# Side-chain replacements in a helical minibinder against a SiaC family protein

The starting design was a 67-residue minibinder of three helices, modelled against a SiaC family regulatory phosphoprotein domain-containing protein from Bacteroidota. All structures and binding outcomes described here were computed, and none was measured.

Target sequence: MQTIELKATQSTPYVLLNNDGRLYLRGRSYMEDAEQFYHPILDWVSTFLQSVPAKASLTLEIEHFNSRSVRQLLRLLSLLDDYAHLHPGACTVVWEWVKGNEDQLTDGQMFQEMLPELRIQMRERENPSEEGQSMNSINGSAGRPEEEG

Starting design: ERERERERERARERAERYKNPGWEREARGAYREFRRAMFAFLRANPGASLEEKLDVNEALWERYVDQ

Computed backbone of the complex, before any changes:
């Protein structure tokens, strides 16, 4: 499978679908045709999971979304939920939220309650405004979630 | 043809306004009401199917956030 990377736009998130199973969505998701945007992403992930990977991880850092995006995100999460039931320990789903952004935290909790069996993990990140001048060095820190643990 | 172009421009204008910090602050109150209602539904209906949760989520969004 080819790794897919989509640049963020004003209304669509950054998307990284690594063929090693590290998946990321980050940014804003309030496009009008969410089904059209997410269809190739859902297709890619479904195909990837059919290969029975040993590990699959999804990290979501979404700051704004509409209800049509929520429907698509839940479909994506449901694919991982199904896989996790068949392959215990193979899936990790993380909702990242910026420190101080209670709305973003509560958004992740809403997804947790919509899919309680998936056990979405919450992960706090430093506020970019407070660390804007040193963002390059912080990327290295963000790469050690287990140590931050 | 010209009306379709106008529709595309209006959609773009809505997207630009949504990015505005003042719009973002005003939408937060409505968005929080939407979430409060969604949590209330989920807790009152623990047996709801995923499809029901999605349909209610969309209806509440349209009611509180996106008119």
């Amino acid at each position: 499978m080819q790794t897919i990377e989509l640049k963020a736009t004003q209304s669509t998130p950054y998307v990284l679908l690594n063929n090693d199973g590290r998946l990321y969505l980050r940014g804003r998701s309030y496009m009008e045709d969410a089904e059209q945007f997410y269809h190739p992403i859902l297709d890619w992930v479904s195909t990837f999971l059919q290969s029975v990977p040993a590990k699959a991880s999804l990290t979501l850092e979404i700051e704004h979304f509409n209800s049509r995006s929520v429907r698509q995100l839940l479909r994506l999460l449901s694919l991982l939920d199904d896989y996790a039931h068949l392959h215990p320990g193979a899936c990790t789903v993380v909702w990242e939220w910026v420190k101080g952004n209670e709305d973003q935290l509560t958004d992740g909790q809403m997804f947790q309650e919509m899919l309680p069996e998936l056990r979405i993990q919450m992960r706090e990140r430093e506020n970019p405004s407070e660390e804007g001048q040193s963002m390059n060095s912080i990327n290295g820190s963000a790469g050690r979630p287990e140590e931050e643990g | 043809e010209r009306e379709r172009e106008r529709e595309r421009e209006r959609a773009r204008e809505r997207a630009e306004r949504y990015k505005n910090p003042g719009w973002e602050r005003e939408a937060r109150g409505a968005y929080r009401e939407f979430r409060r209602a969604m949590f209330a539904f989920l807790r009152a209906n623990p047996g709801a199917s995923l499809e029901e949760k999605l349909d209610v989520n969309e209806a509440l969004w349209e009611r509180y956030v996106d008119q």

Binder helix 2 lay against the target helix carrying D103 to M114. Its Y31, R32 and R35 met the target's acidic D103 and D107, while M38, F39 and L42 covered the area around target M110, E113 and M114. Binder helix 3 reached target M114, L115 and a second helix bearing S67, R71 and L74. At the edge, binder R14, Y18 and E24 met target loops.

## 1. K19->S + K53->S

As a variant of the running best, still the starting design, K19->S + K53->S was predicted to be a weaker binder. In helix 3, binder K53 had rested on target M114 and hydrogen-bonded to its backbone, but the short serine hardly reached it. In helix 1, S19 gained a backbone hydrogen bond to target Q10, which probably did not make up for that loss. Neither replacement was kept.

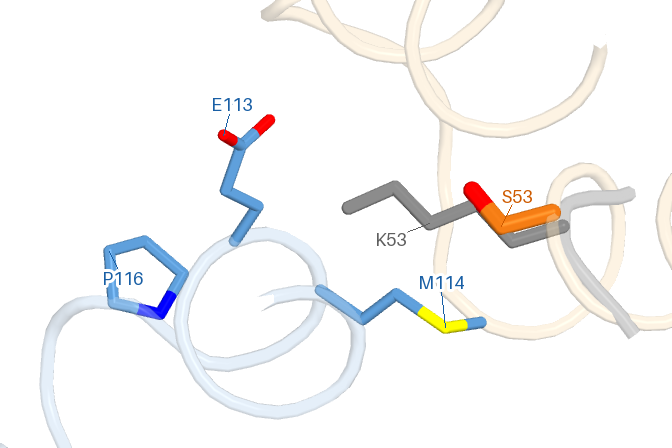
K53->S beside target E113, M114 and P116, with the old side chain gray, the new one orange and target residues blue. Dashes in these pictures mark polar contacts in a single prediction; only those that persist from model to model count as bonds in the text.

## 2. M38->A + L42->A

Put simply, M38->A + L42->A made the binder stick far less tightly in the prediction. On helix 2, binder M38 had covered target M110 and M114, and L42 had covered E113 and M114. The variant could not be placed reliably on the target. Two alanines probably left too little nonpolar surface to bury the methionines, and the pair was discarded.

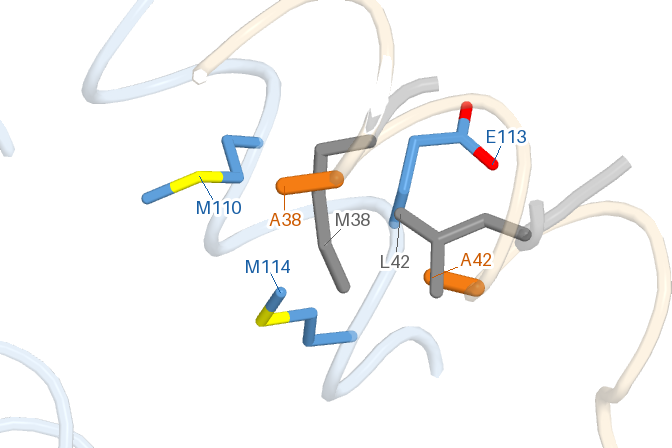
M38->A + L42->A near target M110, E113 and M114.

## 3. G22->D + E26->D

With G22->D + E26->D made, recognition of the target was expected to improve. Neither helix 2 position touched the target steadily before or after, although binder L54 gained packing against target V70. The contacts offered little explanation, but aspartate near the start of a helix can stabilize it, so the effect may have been indirect. This design became the running best.

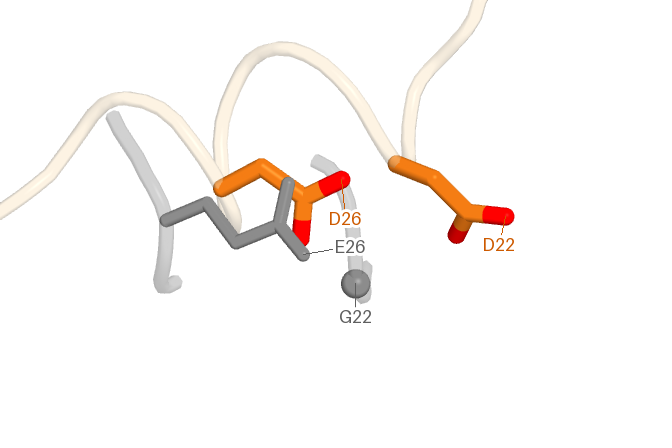
G22->D + E26->D, with no target residue close enough to be drawn.

## 4. R35->E + E58->Y

The variant R35->E + E58->Y was a much weaker binder by prediction. Binder R35 had formed salt bridges with target D103 and D107 and a hydrogen bond to the D103 backbone. Glutamate lost these and only grazed target T106. On helix 3, Y58 lay against target R71 without the salt bridge E58 had made, and the binder shifted. Both replacements undid charge pairing, so either could have been responsible. Neither was kept.

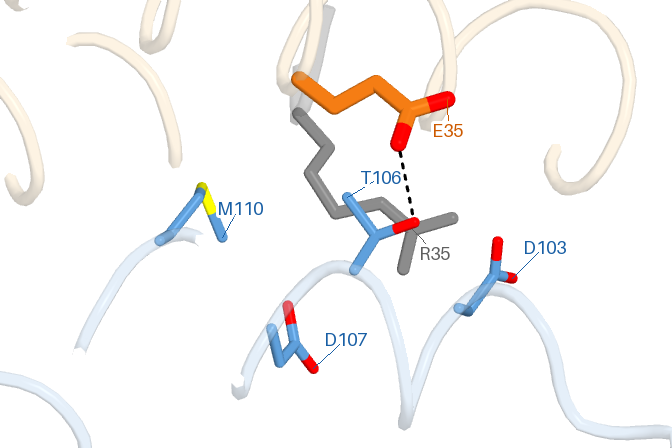
R35->E near target D103, T106, D107 and M110.

## 5. L54->E + N57->P

In plain terms, L54->E + N57->P greatly loosened the binder's predicted hold. Binder L54 had sat against target V70, R71 and L74, while N57 only brushed the surface, and the variant had no dependable bound arrangement. Proline probably disrupted helix 3, and glutamate may have been unwelcome near nonpolar side chains. The running best stayed as it was.

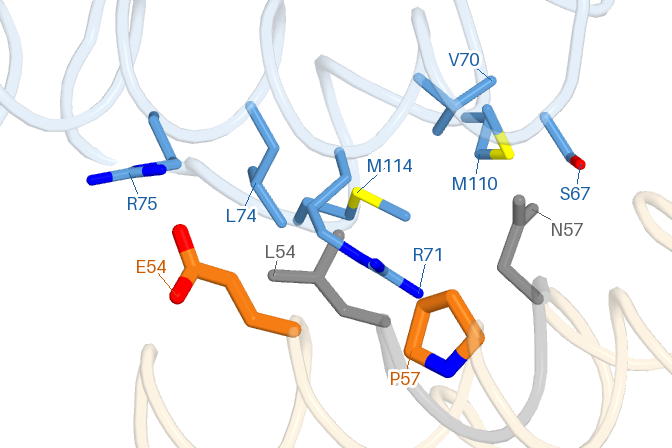
L54->E + N57->P among target S67, V70, R71, L74, R75, M110 and M114.

## 6. L42->V + E51->M

When L42->V + E51->M was made, predicted recognition deteriorated sharply. Binder V42 still met target E113 and M114, although valine is shorter than leucine and less suited to a helix. On helix 3, M51 gave up the salt bridge from E51 to target R71 and found no steady partner. Binder L54 and W61 also lost packing on target V70 and Y30, respectively. The lost charge pair and a poorer fit may both have contributed, and neither replacement was kept.

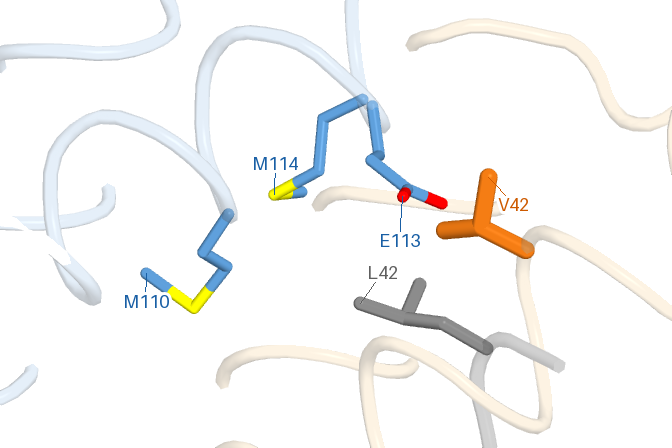
L42->V beside target M110, E113 and M114.

## 7. L50->A + N57->D

Relative to the running best, L50->A + N57->D was computed to be a far weaker binder. Binder L50 had packed against target L115, and N57 had lain loosely near target S67, V70, M110 and M114. No trustworthy complex emerged. Alanine would shrink a hydrophobic contact and aspartate would put a charge in mostly nonpolar surroundings, either of which could explain the result. The pair was dropped.

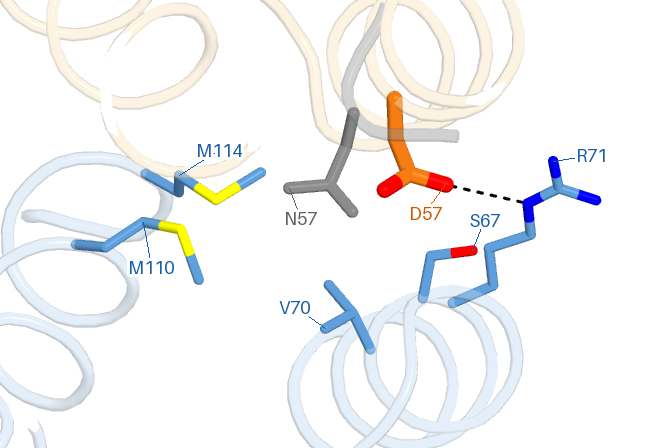
N57->D near target S67, V70, R71, M110 and M114.

## 8. Y31->H + K53->V

Put simply, Y31->H + K53->V left the modelled binder sticking much less tightly. Binder Y31 had packed on and hydrogen-bonded to target D107, whereas histidine bonded to target Y30 and H64. V53 still touched target M114 but could not bond to its backbone, and binder R35 lost its bond to the D103 backbone. The new contacts apparently did not compensate, and the design was set aside.

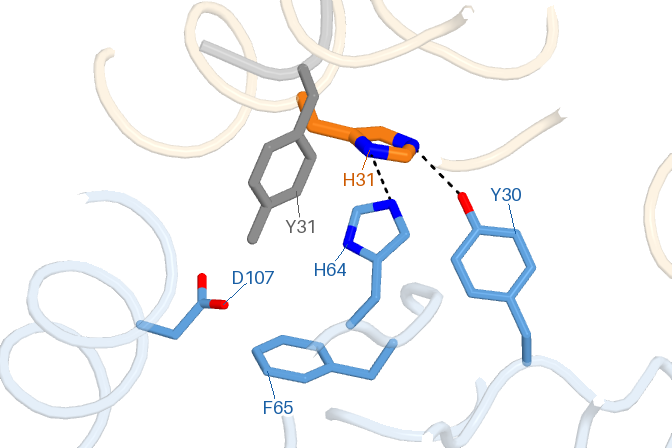
Y31->H among target Y30, H64, F65 and D107.

## 9. E24->Y + L42->R

After E24->Y + L42->R, recognition was expected to decline steeply. Binder E24 had formed a salt bridge with target R28, and L42 had lain on target E113 and M114. The variant's position on the target was uncertain. Although arginine might pair with E113, it probably suited the neighboring methionine poorly, but its effect could not be separated from the tyrosine's. Neither was kept.

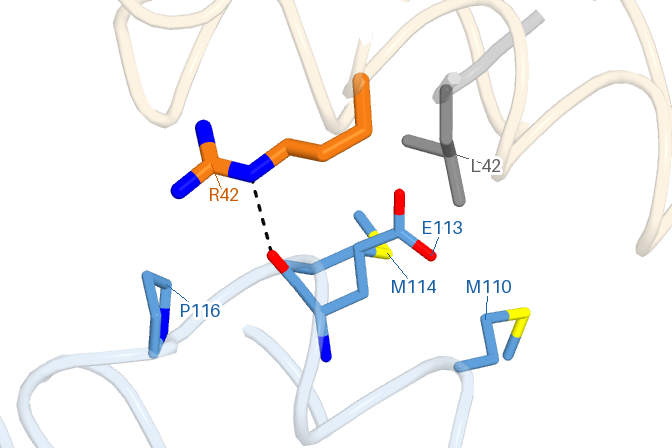
L42->R near target M110, E113, M114 and P116.

## 10. Y31->F + L50->P

As a variant of the running best, Y31->F + L50->P was a far weaker predicted binder. Without the tyrosine hydroxyl, binder F31 could not hydrogen-bond to target D107 and kept no steady contact. P50 lost target L115 and may have distorted helix 3. As in design 8, binder R35 lost its bond to the target D103 backbone, suggesting that Y31 helped hold this region in place. The pair was discarded.

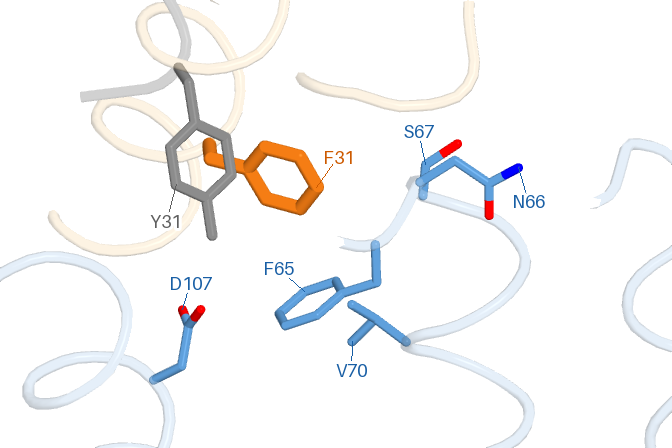
Y31->F near target F65, N66, S67, V70 and D107.

## 11. N20->D + E24->F

In simple terms, N20->D + E24->F tightened the binder's predicted grip. Binder F24 exchanged the salt bridge with target R28 for packing against target Y30 and H64, whose rings offer a natural surface for an aromatic side chain. Loop position 20 had no steady contact in either form, while binder L50 gained target L74. The aromatic packing was the likelier cause, though it was not tested alone. This design became the running best.

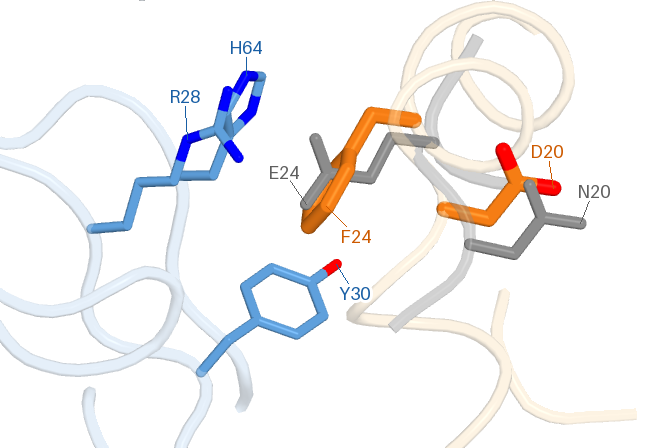
N20->D + E24->F with target R28, Y30 and H64.

## 12. R28->H + F39->M

With R28->H + F39->M in place, computed recognition deteriorated. Binder H28 hydrogen-bonded to target D103, which the arginine had scarcely touched, but binder R35 lost its bond to the D103 backbone. Binder F39 had spanned target T106, Q109, M110 and E113; methionine no longer reached T106, and binder M38 lost target M114. The broad ring probably covered this helical face better than a flexible chain. Neither replacement was kept.

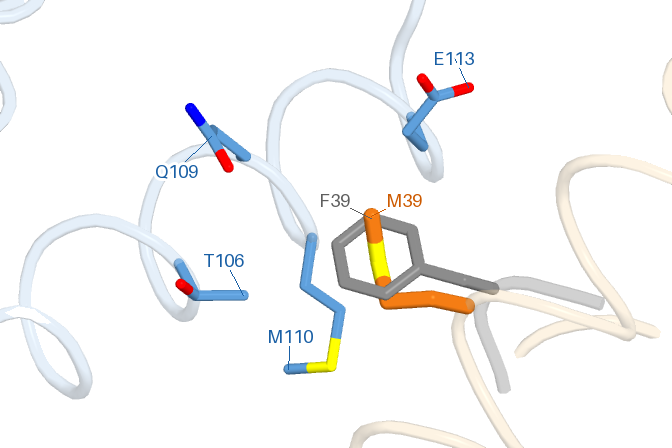
F39->M against target T106, Q109, M110 and E113.

## 13. P21->R + F39->M

Compared with the running best, P21->R + F39->M was predicted to be a much weaker binder. Position 21, at the start of helix 2, made no steady contact before or after. Binder M39 held only target M110 and E113. The binder shifted, and its Y18, R35 and L50 lost packing on target Y30, D103 and L74, respectively. Reduced coverage at position 39 was again a plausible cause, and the design was dropped.

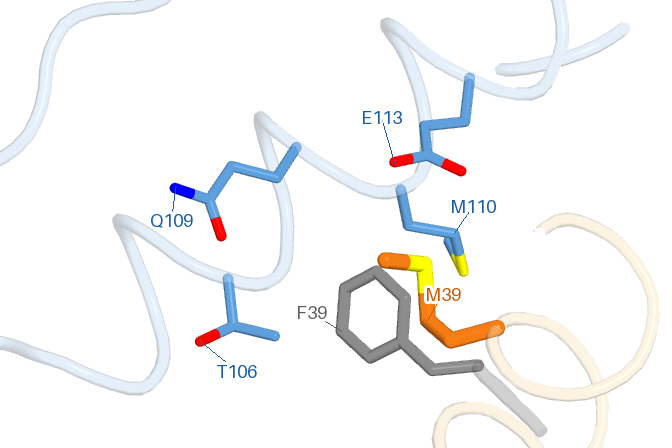
F39->M beside target T106, Q109, M110 and E113.

## 14. E58->W + W61->I

Put simply, E58->W + W61->I made the binder stick less tightly in the model. Binder W58 packed on target R71 in place of a salt bridge. W61 had covered target Y30, N66 and S67, whereas the smaller isoleucine met S67 and V70. The binder moved, gaining some contacts and losing others. Moving the large ring along helix 3 apparently did not repay the lost charge pair and loop coverage, so neither replacement was kept.

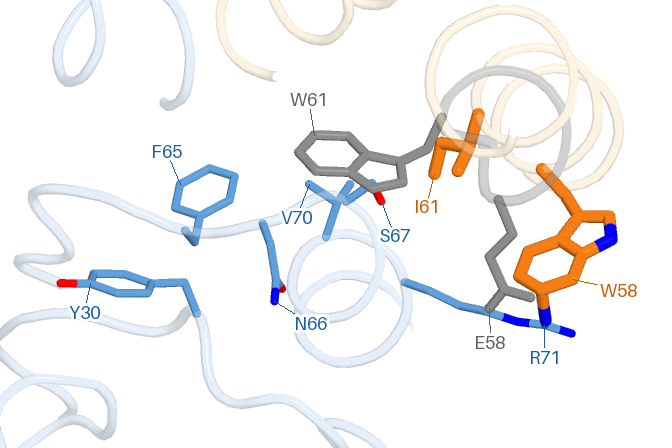
E58->W + W61->I near target Y30, F65, N66, S67, V70 and R71.

## 15. P21->R + L54->A

Once P21->R + L54->A was made, recognition was predicted to improve. The contacts did not explain why. Binder R21 lay near the like charge of target R28, A54 retained target R71 but lost V70 and L74, and binder M38 lost target M114. Since P21->R had also appeared in the weaker design 13, alanine may have let helix 3 settle more comfortably, but neither effect was isolated. This design became the running best.

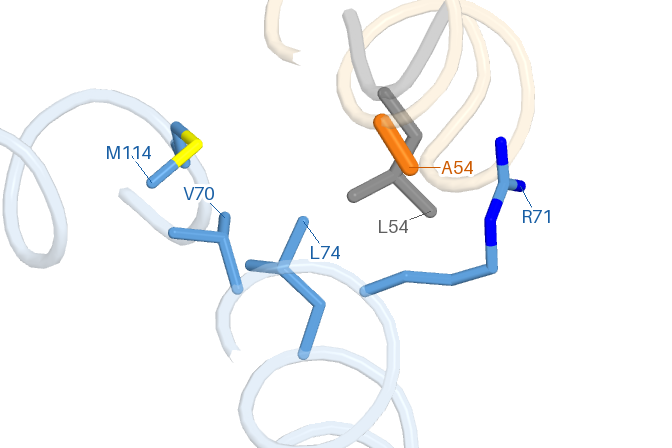
L54->A beside target V70, R71, L74 and M114.

## 16. R28->H + F39->M

As a variant of the new running best, R28->H + F39->M was computed to be a weaker binder. Binder H28 again bonded to target D103 while R35 lost its backbone bond there. M39 gave up target T106 and Q109, and binder R43 lost its salt bridge with target E113, although M38 regained target M114. The repeated result suggested that the pair disturbed the fit of helix 2, and it was not kept.

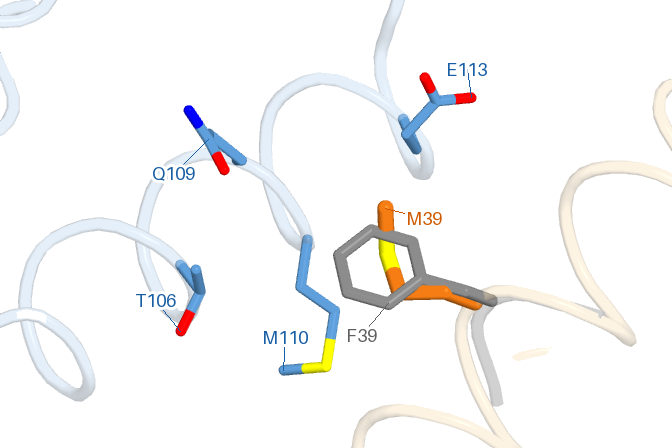
F39->M near target T106, Q109, M110 and E113.

## The final design

Design 15 was the best overall, with a confidently modelled interface and far better predicted binding than the start. It carried N20->D + P21->R + G22->D + E24->F + E26->D + L54->A.

Final sequence: ERERERERERARERAERYKDRDWFRDARGAYREFRRAMFAFLRANPGASLEEKADVNEALWERYVDQ

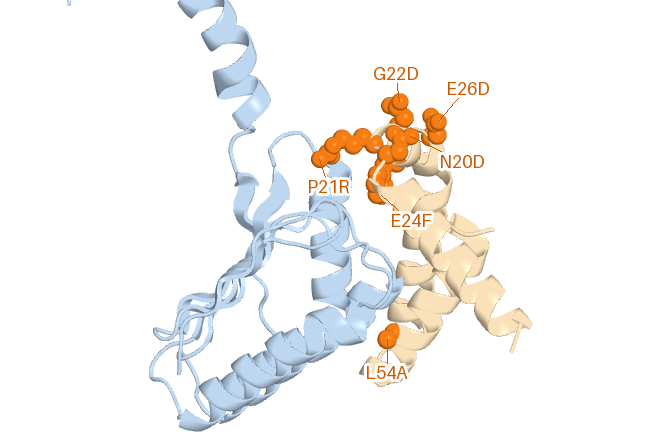
The final complex, with the target pale blue, the binder pale orange and side chains that differ from the start as orange spheres.

## What the predictions favored

Because replacements came in pairs, the preference at any single position remained an inference. On binder helix 2, the predictions favored sizeable hydrophobic side chains, M38, F39 and L42, over the patch around target M110 and M114. Beside these, target D103 and D107 were well served by the positive charge of R35 and the hydroxyl of Y31. An aromatic F24 suited target Y30 and H64.

On binder helix 3, they favored L50 against target L115, a long K53 reaching the target M114 backbone, acidic E51 and E58 facing target R71, and the broad W61 over target Y30, N66 and S67. Position 54 needed no more than alanine.

The predictions argued against shrinking or charging the hydrophobic group on helix 2, replacing F39 with methionine, breaking the charge pairs at binder positions 35, 51 and 58, and putting proline or a buried acid into helix 3.